Designing an antibody Fv against a KTSC domain

This site on a KTSC domain-containing protein from Balneolaceae poses a mixed chemical problem. Many acidic side chains lie alongside aromatic rings and a few basic groups, and a binder that covers them must compensate for the water it strips from each charge.

Target sequence: MNTLTQQNCHYLTPNKTIETISVSNGVKAKTLFIYNYQGISFRVFASKQTLAAFWEGEAEEDQHFETEEELDAFLAHYEL

Starting Fv: VH: DVQLQESGPSLVKPSQTLSLTCSVTGDVSKIKSLSWIRKFPGNRLEYMGYVNKDGKPHYNPSLKSRISITRDTSKNQYYLDLNSVTTEDTATYYCANKILSYWGQGTLVTVSA VL: DIVLTQSPATLSVTPGNSVSLSCRASQSVEKFLHWYQQKSHESPRLLIKAASKRASGIPSRFSGSGSGTDFTLSINSVETEDFGMYFCQQPLRRFTTFGGGTKLEIK

In silico complex, binder last:
Amino acid sequence: MNTLTQQNCHYLTPNKTIETISVSNGVKAKTLFIYNYQGISFRVFASKQTLAAFWEGEAEEDQHFETEEELDAFLAHYEL
Amino acid sequence: DVQLQESGPSLVKPSQTLSLTCSVTGDVSKIKSLSWIRKFPGNRLEYMGYVNKDGKPHYNPSLKSRISITRDTSKNQYYLDLNSVTTEDTATYYCANKILSYWGQGTLVTVSA
Amino acid sequence: DIVLTQSPATLSVTPGNSVSLSCRASQSVEKFLHWYQQKSHESPRLLIKAASKRASGIPSRFSGSGSGTDFTLSINSVETEDFGMYFCQQPLRRFTTFGGGTKLEIK
């Protein structure tokens, strides 16, 4: 099970956020970016570059979840 | 250059399962997730769903009880199954990448007794 | 669901004239609104990404504007090859939807 640390949360609106999360197994860590749309759509990006490309319509997200439970499970078991 | 091509029967009877294949050739690395879209008579488009790079499907809620989208990465093929069809499922069916920048040519499927 | 409403349903134009096509979203889609063209007997073609960015190979006479809920596709000096269907599409909400389309036809 990974340790999750929120490094930043940027609010686009009260219900739309971009979160920067550090995922760690104690030896390795990875920074992930999560676009939360109204609590009903969670898109995960493995890099700032992919996030930027997504905003420009050039790339798809790395993962897409429709519930926070799915997102939390994904983060807890993210392969580092 | 990547090419997408739909294939399958052009006529399906009501209550049967409509089954289509999308074959990806050329630069297959350009396709990570694969979507299915259909166009009804009268030119209305409906996004049906997609399967992502890990094989996880995402379906239009209106179709969720009857649709299956799957893939075979060894063959670079993607599949659409739509169960219990009616004449209202008559449409031209397209496969496309997730961001809808590459499209197949489309295949007309008629559902008729 | 986000409903995308396109207007007008049909737009008749003489080649050489300019037109604007409207797409209105029932909820904000921010800038995540794409435009597609579909000519007779062809697959849809991506024209405009993210409200205003032309896709690769799209002529400069096509432009897009808008954000939030109101979006416009403009075609400056329509050419005969431009006639066909135009669709808007949003990929932002939990599930992608398309507008009902605008048919651009010769006057």

Every structure and binding outcome here comes from computation, not measurement. Numbering is sequential along each chain, not by an antibody scheme. Binder residues are marked heavy or light, and unmarked residues belong to the target. Each variant is made from, and compared with, the template, meaning the best design so far.

1. Heavy S33V and heavy Y50K replace hydrogen-bond partners of E60 and H64, while light L92M alters a residue resting on Y35 and Y37. With these in place, predicted binding falls. The variant has no reliable pose, so the cost of losing two hydroxyls is only an inference.

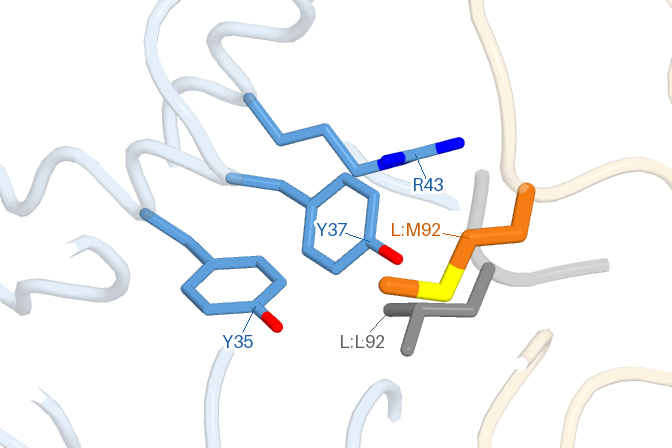
Light L92M is shown near Y35, Y37 and R43, with the old side chain gray, the new one orange and target residues blue. Only one of the repeated predictions is pictured each time, with dashes for its possible hydrogen bonds; a bond that most other predictions lack is treated as absent in the text.

2. Heavy K53A removes a hydrogen bond to the D62 backbone, light E30F replaces a partner of K16 and Y35, and light K53H replaces a lysine paired with E56 and E58. The predicted direction of binding is downward. The new contacts are uncertain, but lost charge pairing is a plausible cause.

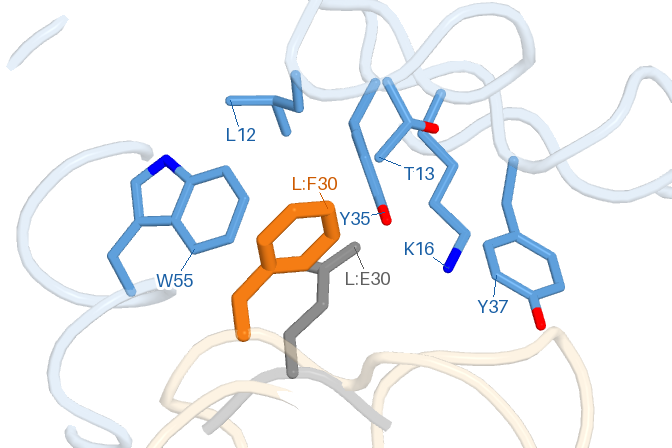
Light E30F is shown with K16, Y35, Y37 and W55.

3. Heavy S33A deletes the hydroxyl bonded to E60, light K53E reverses the charge facing E56 and E58, and light L92Q puts an amide where leucine meets Y35 and Y37. Computationally, this variant binds less favorably than the template. No dependable pose emerges, though repulsion between carboxylates may contribute.

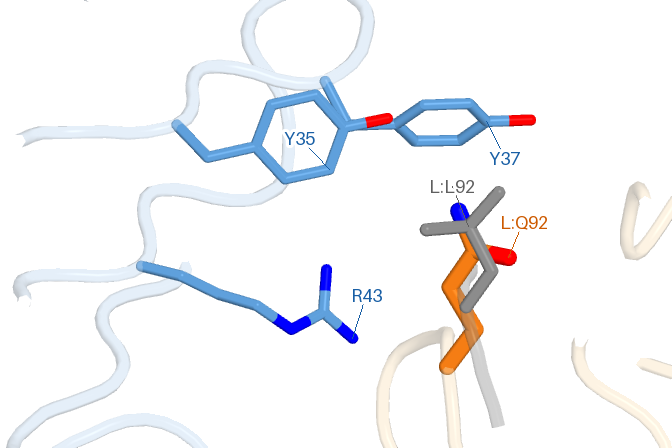
Light L92Q is shown with Y35, Y37 and R43.

4. Heavy S33T and heavy Y50K change the partners of E60 and H64, and heavy I99T shortens a side chain lying against E58 and E60. Introduced together, they compromise predicted affinity and leave the pose unresolved. Threonine retains a hydroxyl at heavy 33, so that group alone seems insufficient to protect this combination.

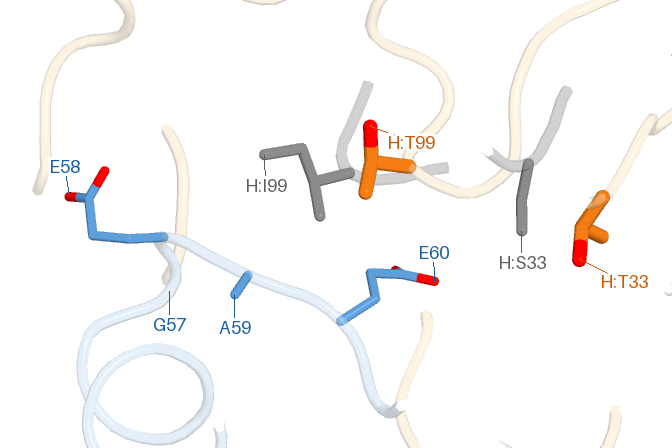
Heavy I99T and heavy S33T are shown with E58, A59 and E60.

5. Heavy K56Q and light E30P remove salt bridges to E70 and K16, and heavy I99L reshapes the contact with E58 and E60. In their presence, modelled binding appears unaffected, and the template stays. The glutamine finds no steady partner, the proline rests on K16, and the leucine meets A59 and E60. Either those bridges matter little here or the new packing offsets their loss.

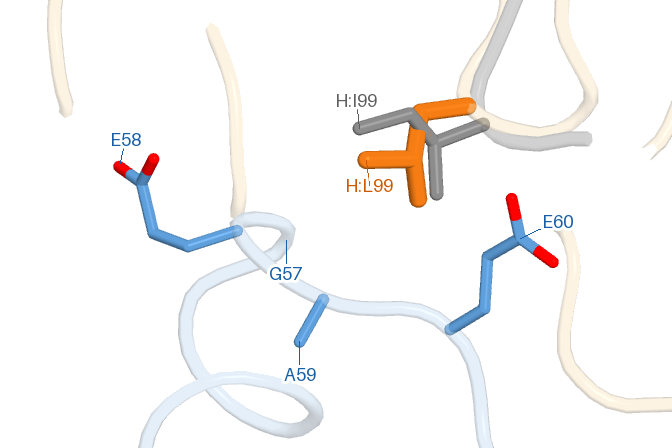
Heavy I99L is shown with G57, E58, A59 and E60.

6. Heavy N52G and heavy D54N change residues that respectively graze and hydrogen-bond Q63, while light R94Y replaces an arginine brushing I40, S41, H64 and E66. With these in place, predicted binding stays about level, and the template is kept. The asparagine still bonds Q63, and the tyrosine bonds E66 and lies against Y37, I40, S41 and H64. Losses elsewhere, including the heavy S33 backbone bond to E60, may cancel these gains.

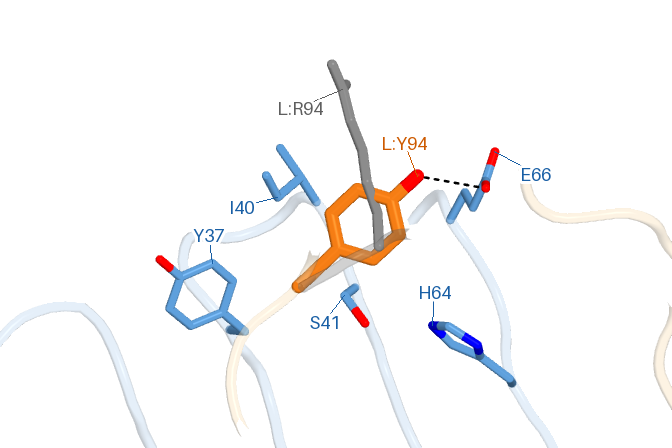
Light R94Y is shown with Y37, I40, S41, H64 and E66.

7. Light E30D shortens the partner of K16 and Y35, light F32Q replaces a ring against F54 and W55, and light R93K changes a residue touching Y37. The predicted direction is upward, and this variant becomes the template. The aspartate keeps the K16 salt bridge, the glutamine bonds the W55 backbone, and the lysine's backbone bonds R43. These new hydrogen bonds may explain the gain, though no mutation is tested alone.

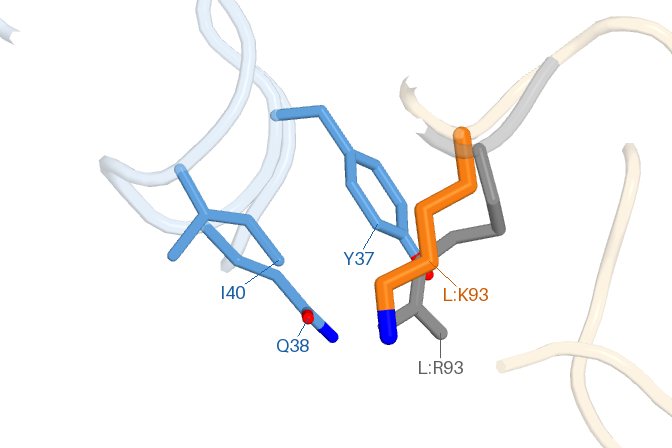
Light R93K is shown with Y37, Q38 and I40.

8. Heavy S33L, heavy K56Y and light Q32V replace polar partners of E60, E70 and the W55 backbone, respectively. Computationally, the variant binds far less favorably than the template, with no trustworthy pose. The more hydrophobic replacements probably leave polar target groups unsatisfied.

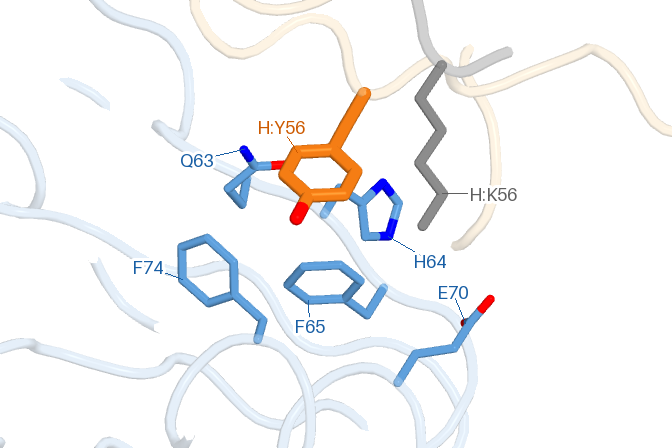
Heavy K56Y is shown with Q63, H64, F65 and E70.

9. Heavy Y50N replaces a tyrosine now bonded to E61 and H64, light D30F removes the K16 salt bridge, and light F95E changes a residue without steady target contact. Together they compromise predicted affinity. The pose is uncertain, but the lost bridge or disturbed packing within the Fv could be responsible.

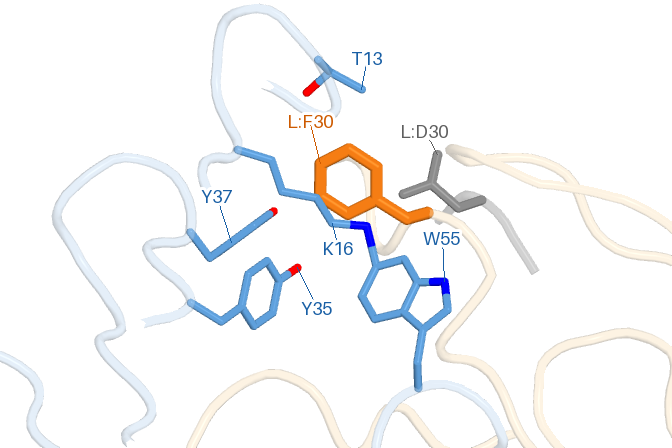
Light D30F is shown with K16, Y35, Y37 and W55.

10. Heavy N52K replaces a residue grazing Q63, light P91S one whose backbone bonds R43, and light R94K one loosely touching H64, E66 and their neighbors. In their presence, modelled binding appears enhanced, giving a new template. The pose shifts: heavy K52 bonds the D62 backbone, light S91 keeps R43, and light K94 lies against E66 and bonds it through its own backbone. Heavy K32 gains D62 and light S28 gains Y37. The new arrangement apparently outweighs lost heavy-chain bonds to Q63, H64 and E70.

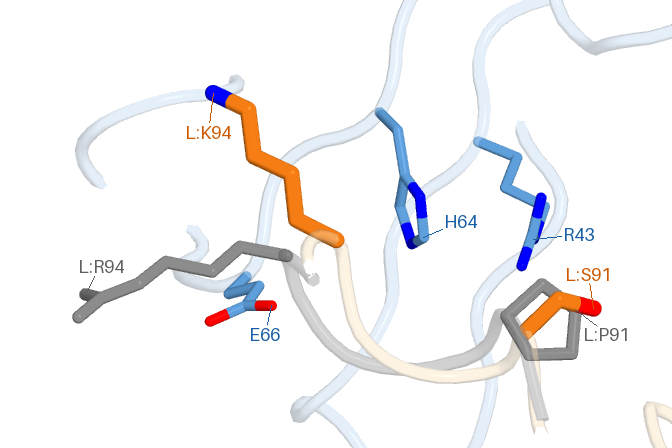
Light R94K and light P91S are shown with R43, H64 and E66, with the old binder laid onto the new pose.

11. Heavy I99L alters packing against E58 and E60, light K49R changes a salt-bridge partner of E58, and light S91P restores proline where the backbone bonds R43. With these in place, predicted binding falls. The pose moves, with leucine on A59 and E60, arginine bonding the G57 backbone, and proline only skimming R43. Losing the E58 and R43 bonds, along with heavy-chain contacts to D62, plausibly accounts for the decline.

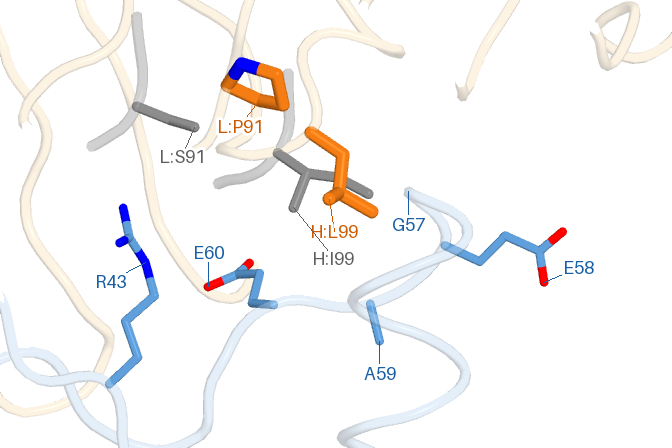
Heavy I99L and light S91P are shown with R43, E58, A59 and E60.

12. Heavy K52N, light D30E and light K94R restore starting residues at positions contacting D62, K16 and E66, respectively. The predicted direction is steeply downward. The asparagine merely grazes Q63, whereas the glutamate keeps the aspartate's contacts and the arginine adds H64 and E70. The lost D62 bond and a broken salt bridge from light K93 to E66 may matter more than those additions.

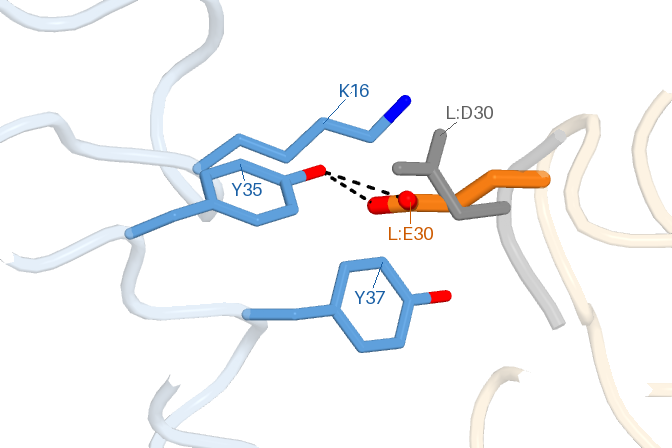
Light D30E is shown with K16, Y35 and Y37.

13. Heavy I99L again changes the residue against E58 and E60, now with light K31R and light T96S at positions lacking steady target contact. Computationally, this variant binds more favorably than the template and replaces it. The leucine meets A59 and E60, neither light-chain replacement engages the target, and light K93 gains a bond to the I40 backbone. The contacts do not clearly explain the gain, since the same leucine packing accompanies level and poorer outcomes in variants 5 and 11.

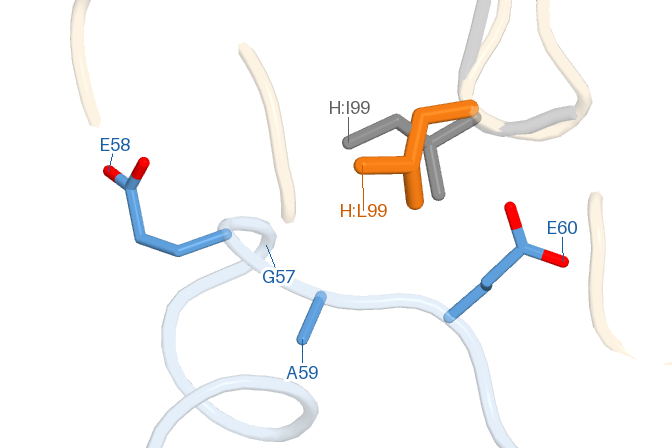
Heavy I99L is shown beside the target loop from G57 to E60.

14. Heavy S33D and heavy K52Y replace hydrogen-bond partners of E60 and the D62 backbone, and light D30S neutralizes a residue contacting K16, Y35 and Y37. Together they severely compromise predicted affinity. The tyrosine makes contacts from E61 to H64, but the aspartate sits close to E60 and the serine offers K16 only a hydrogen bond. Repulsion and a lost salt bridge are likely contributors.

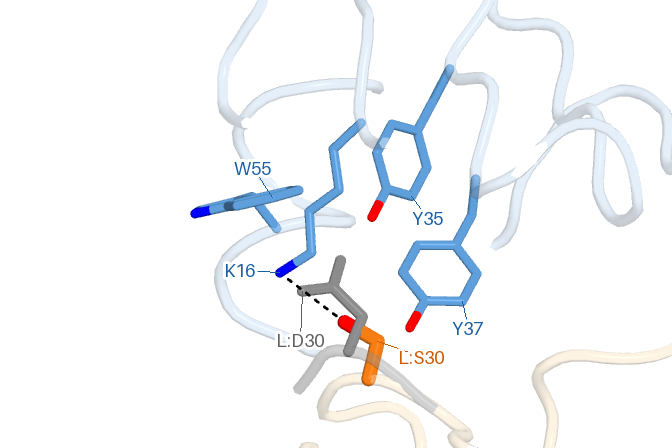
Light D30S is shown with K16, Y35, Y37 and W55.

15. Heavy L99Y enlarges the residue on A59 and E60, light D30H removes the acid paired with K16, and light K53E reverses the charge paired with E56 and E58. In their presence, modelled binding appears greatly diminished. No reliable pose is available, but mismatched charge may contribute, as in variant 3.

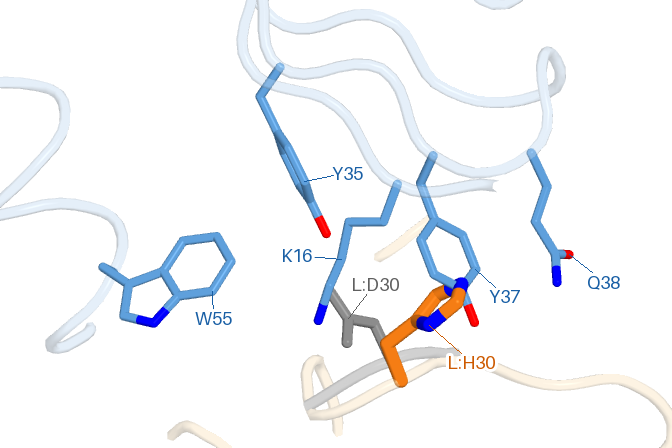
Light D30H is shown with K16, Y35 and Y37, with the variant laid onto the earlier design's pose.

16. Light K49N removes a salt bridge to E58, light L92Q replaces a leucine against Y37 and S41, and light K94H changes a partner of E66. With these in place, predicted binding falls sharply. The asparagine scarcely reaches E56 and G57, while the histidine contacts H64 and E66. The glutamine bonds Y35 but lacks the leucine's backbone bonds to S41 and H64, and light S28 loses Y37. The light chain probably sits less well on the target's strands.

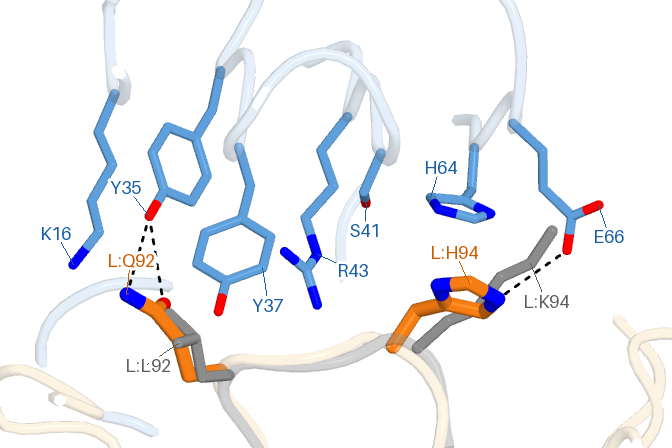
Light L92Q and light K94H are shown with Y35, Y37, S41, R43, H64 and E66, with the old binder laid onto the new pose.

17. Heavy K32E reverses a charge paired with D62, light Q32W enlarges a residue now touching F54, and light K49T removes a salt bridge to E58. The predicted direction is upward, and all three mutations enter the template. The tryptophan lies against Y35, F54 and W55 and hydrogen-bonds Y35, while neighboring light R31 now engages W55. This aromatic packing plausibly outweighs the glutamate's closeness to E60 and the threonine's faint contacts.

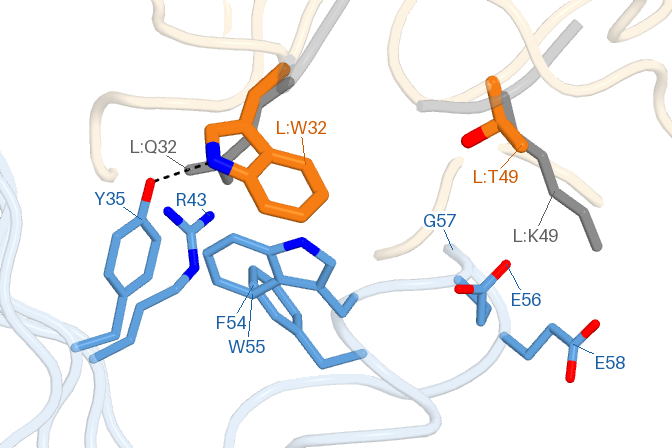
Light Q32W and light K49T are shown with Y35, F54, W55, E56, G57 and E58.

18. Heavy S33R, light S28F and light S91F replace serines bonded to E60, Y37 and R43, respectively, the last through its backbone. Computationally, the variant binds far less favorably than the template. Its pose is unresolved, but large side chains may crowd sites where serine fits closely.

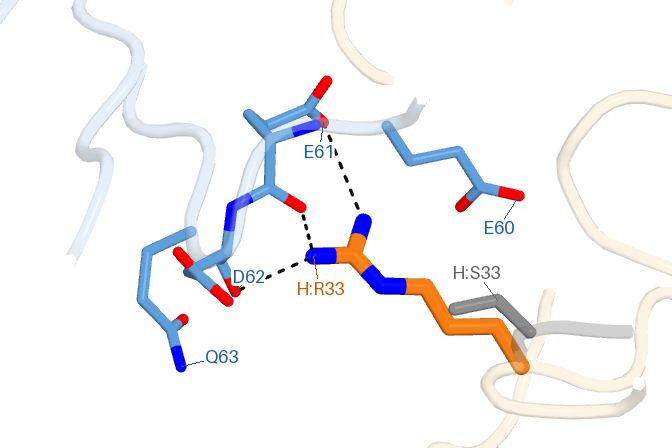
Heavy S33R is shown with E60, E61, D62 and Q63.

The best design overall is variant 17, which builds on variants 7, 10 and 13. It is predicted to bind far better than the starting Fv, and its interface is modelled with confidence.

Final Fv: VH: DVQLQESGPSLVKPSQTLSLTCSVTGDVSKIESLSWIRKFPGNRLEYMGYVKKDGKPHYNPSLKSRISITRDTSKNQYYLDLNSVTTEDTATYYCANKLLSYWGQGTLVTVSA VL: DIVLTQSPATLSVTPGNSVSLSCRASQSVDRWLHWYQQKSHESPRLLITAASKRASGIPSRFSGSGSGTDFTLSINSVETEDFGMYFCQQSLKKFSTFGGGTKLEIK

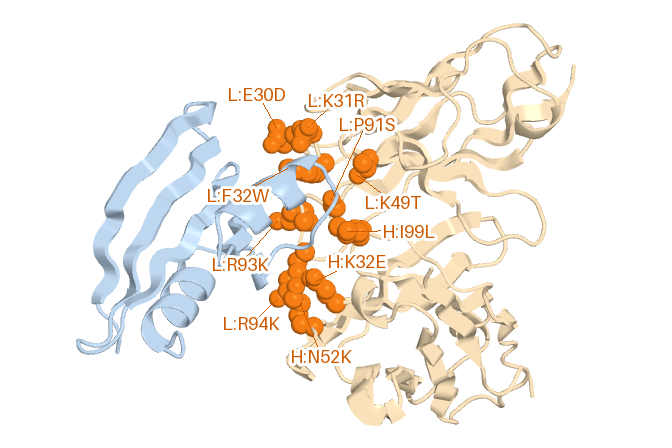
The whole final complex is shown with the target pale blue, the binder pale orange and side chains that differ from the start as orange spheres.

Along the target's acidic surface, the predictions favor well-placed lysines: heavy K52 and heavy K98 at E60 and E61, light K53 at E56 and E58, and light K93 and light K94 at E66. They also favor a small hydrogen-bonding serine at heavy 33 for E60, with an aliphatic residue at heavy 99 nearby. Not every salt bridge is needed, since the best design gives up those from heavy 32 and light 49.

On the aromatic surface, the predictions favor tryptophan at light 32, leucine at light 92, and aspartate at light 30 to pair with K16. Serines at light 28 and light 91 supply bonds to Y37 and R43. The combinations to avoid put an acid at light 53, bulk or charge at heavy 33, an aromatic ring at light 30, or glutamine at light 92. Because every variant changes several residues, each preference remains an inference.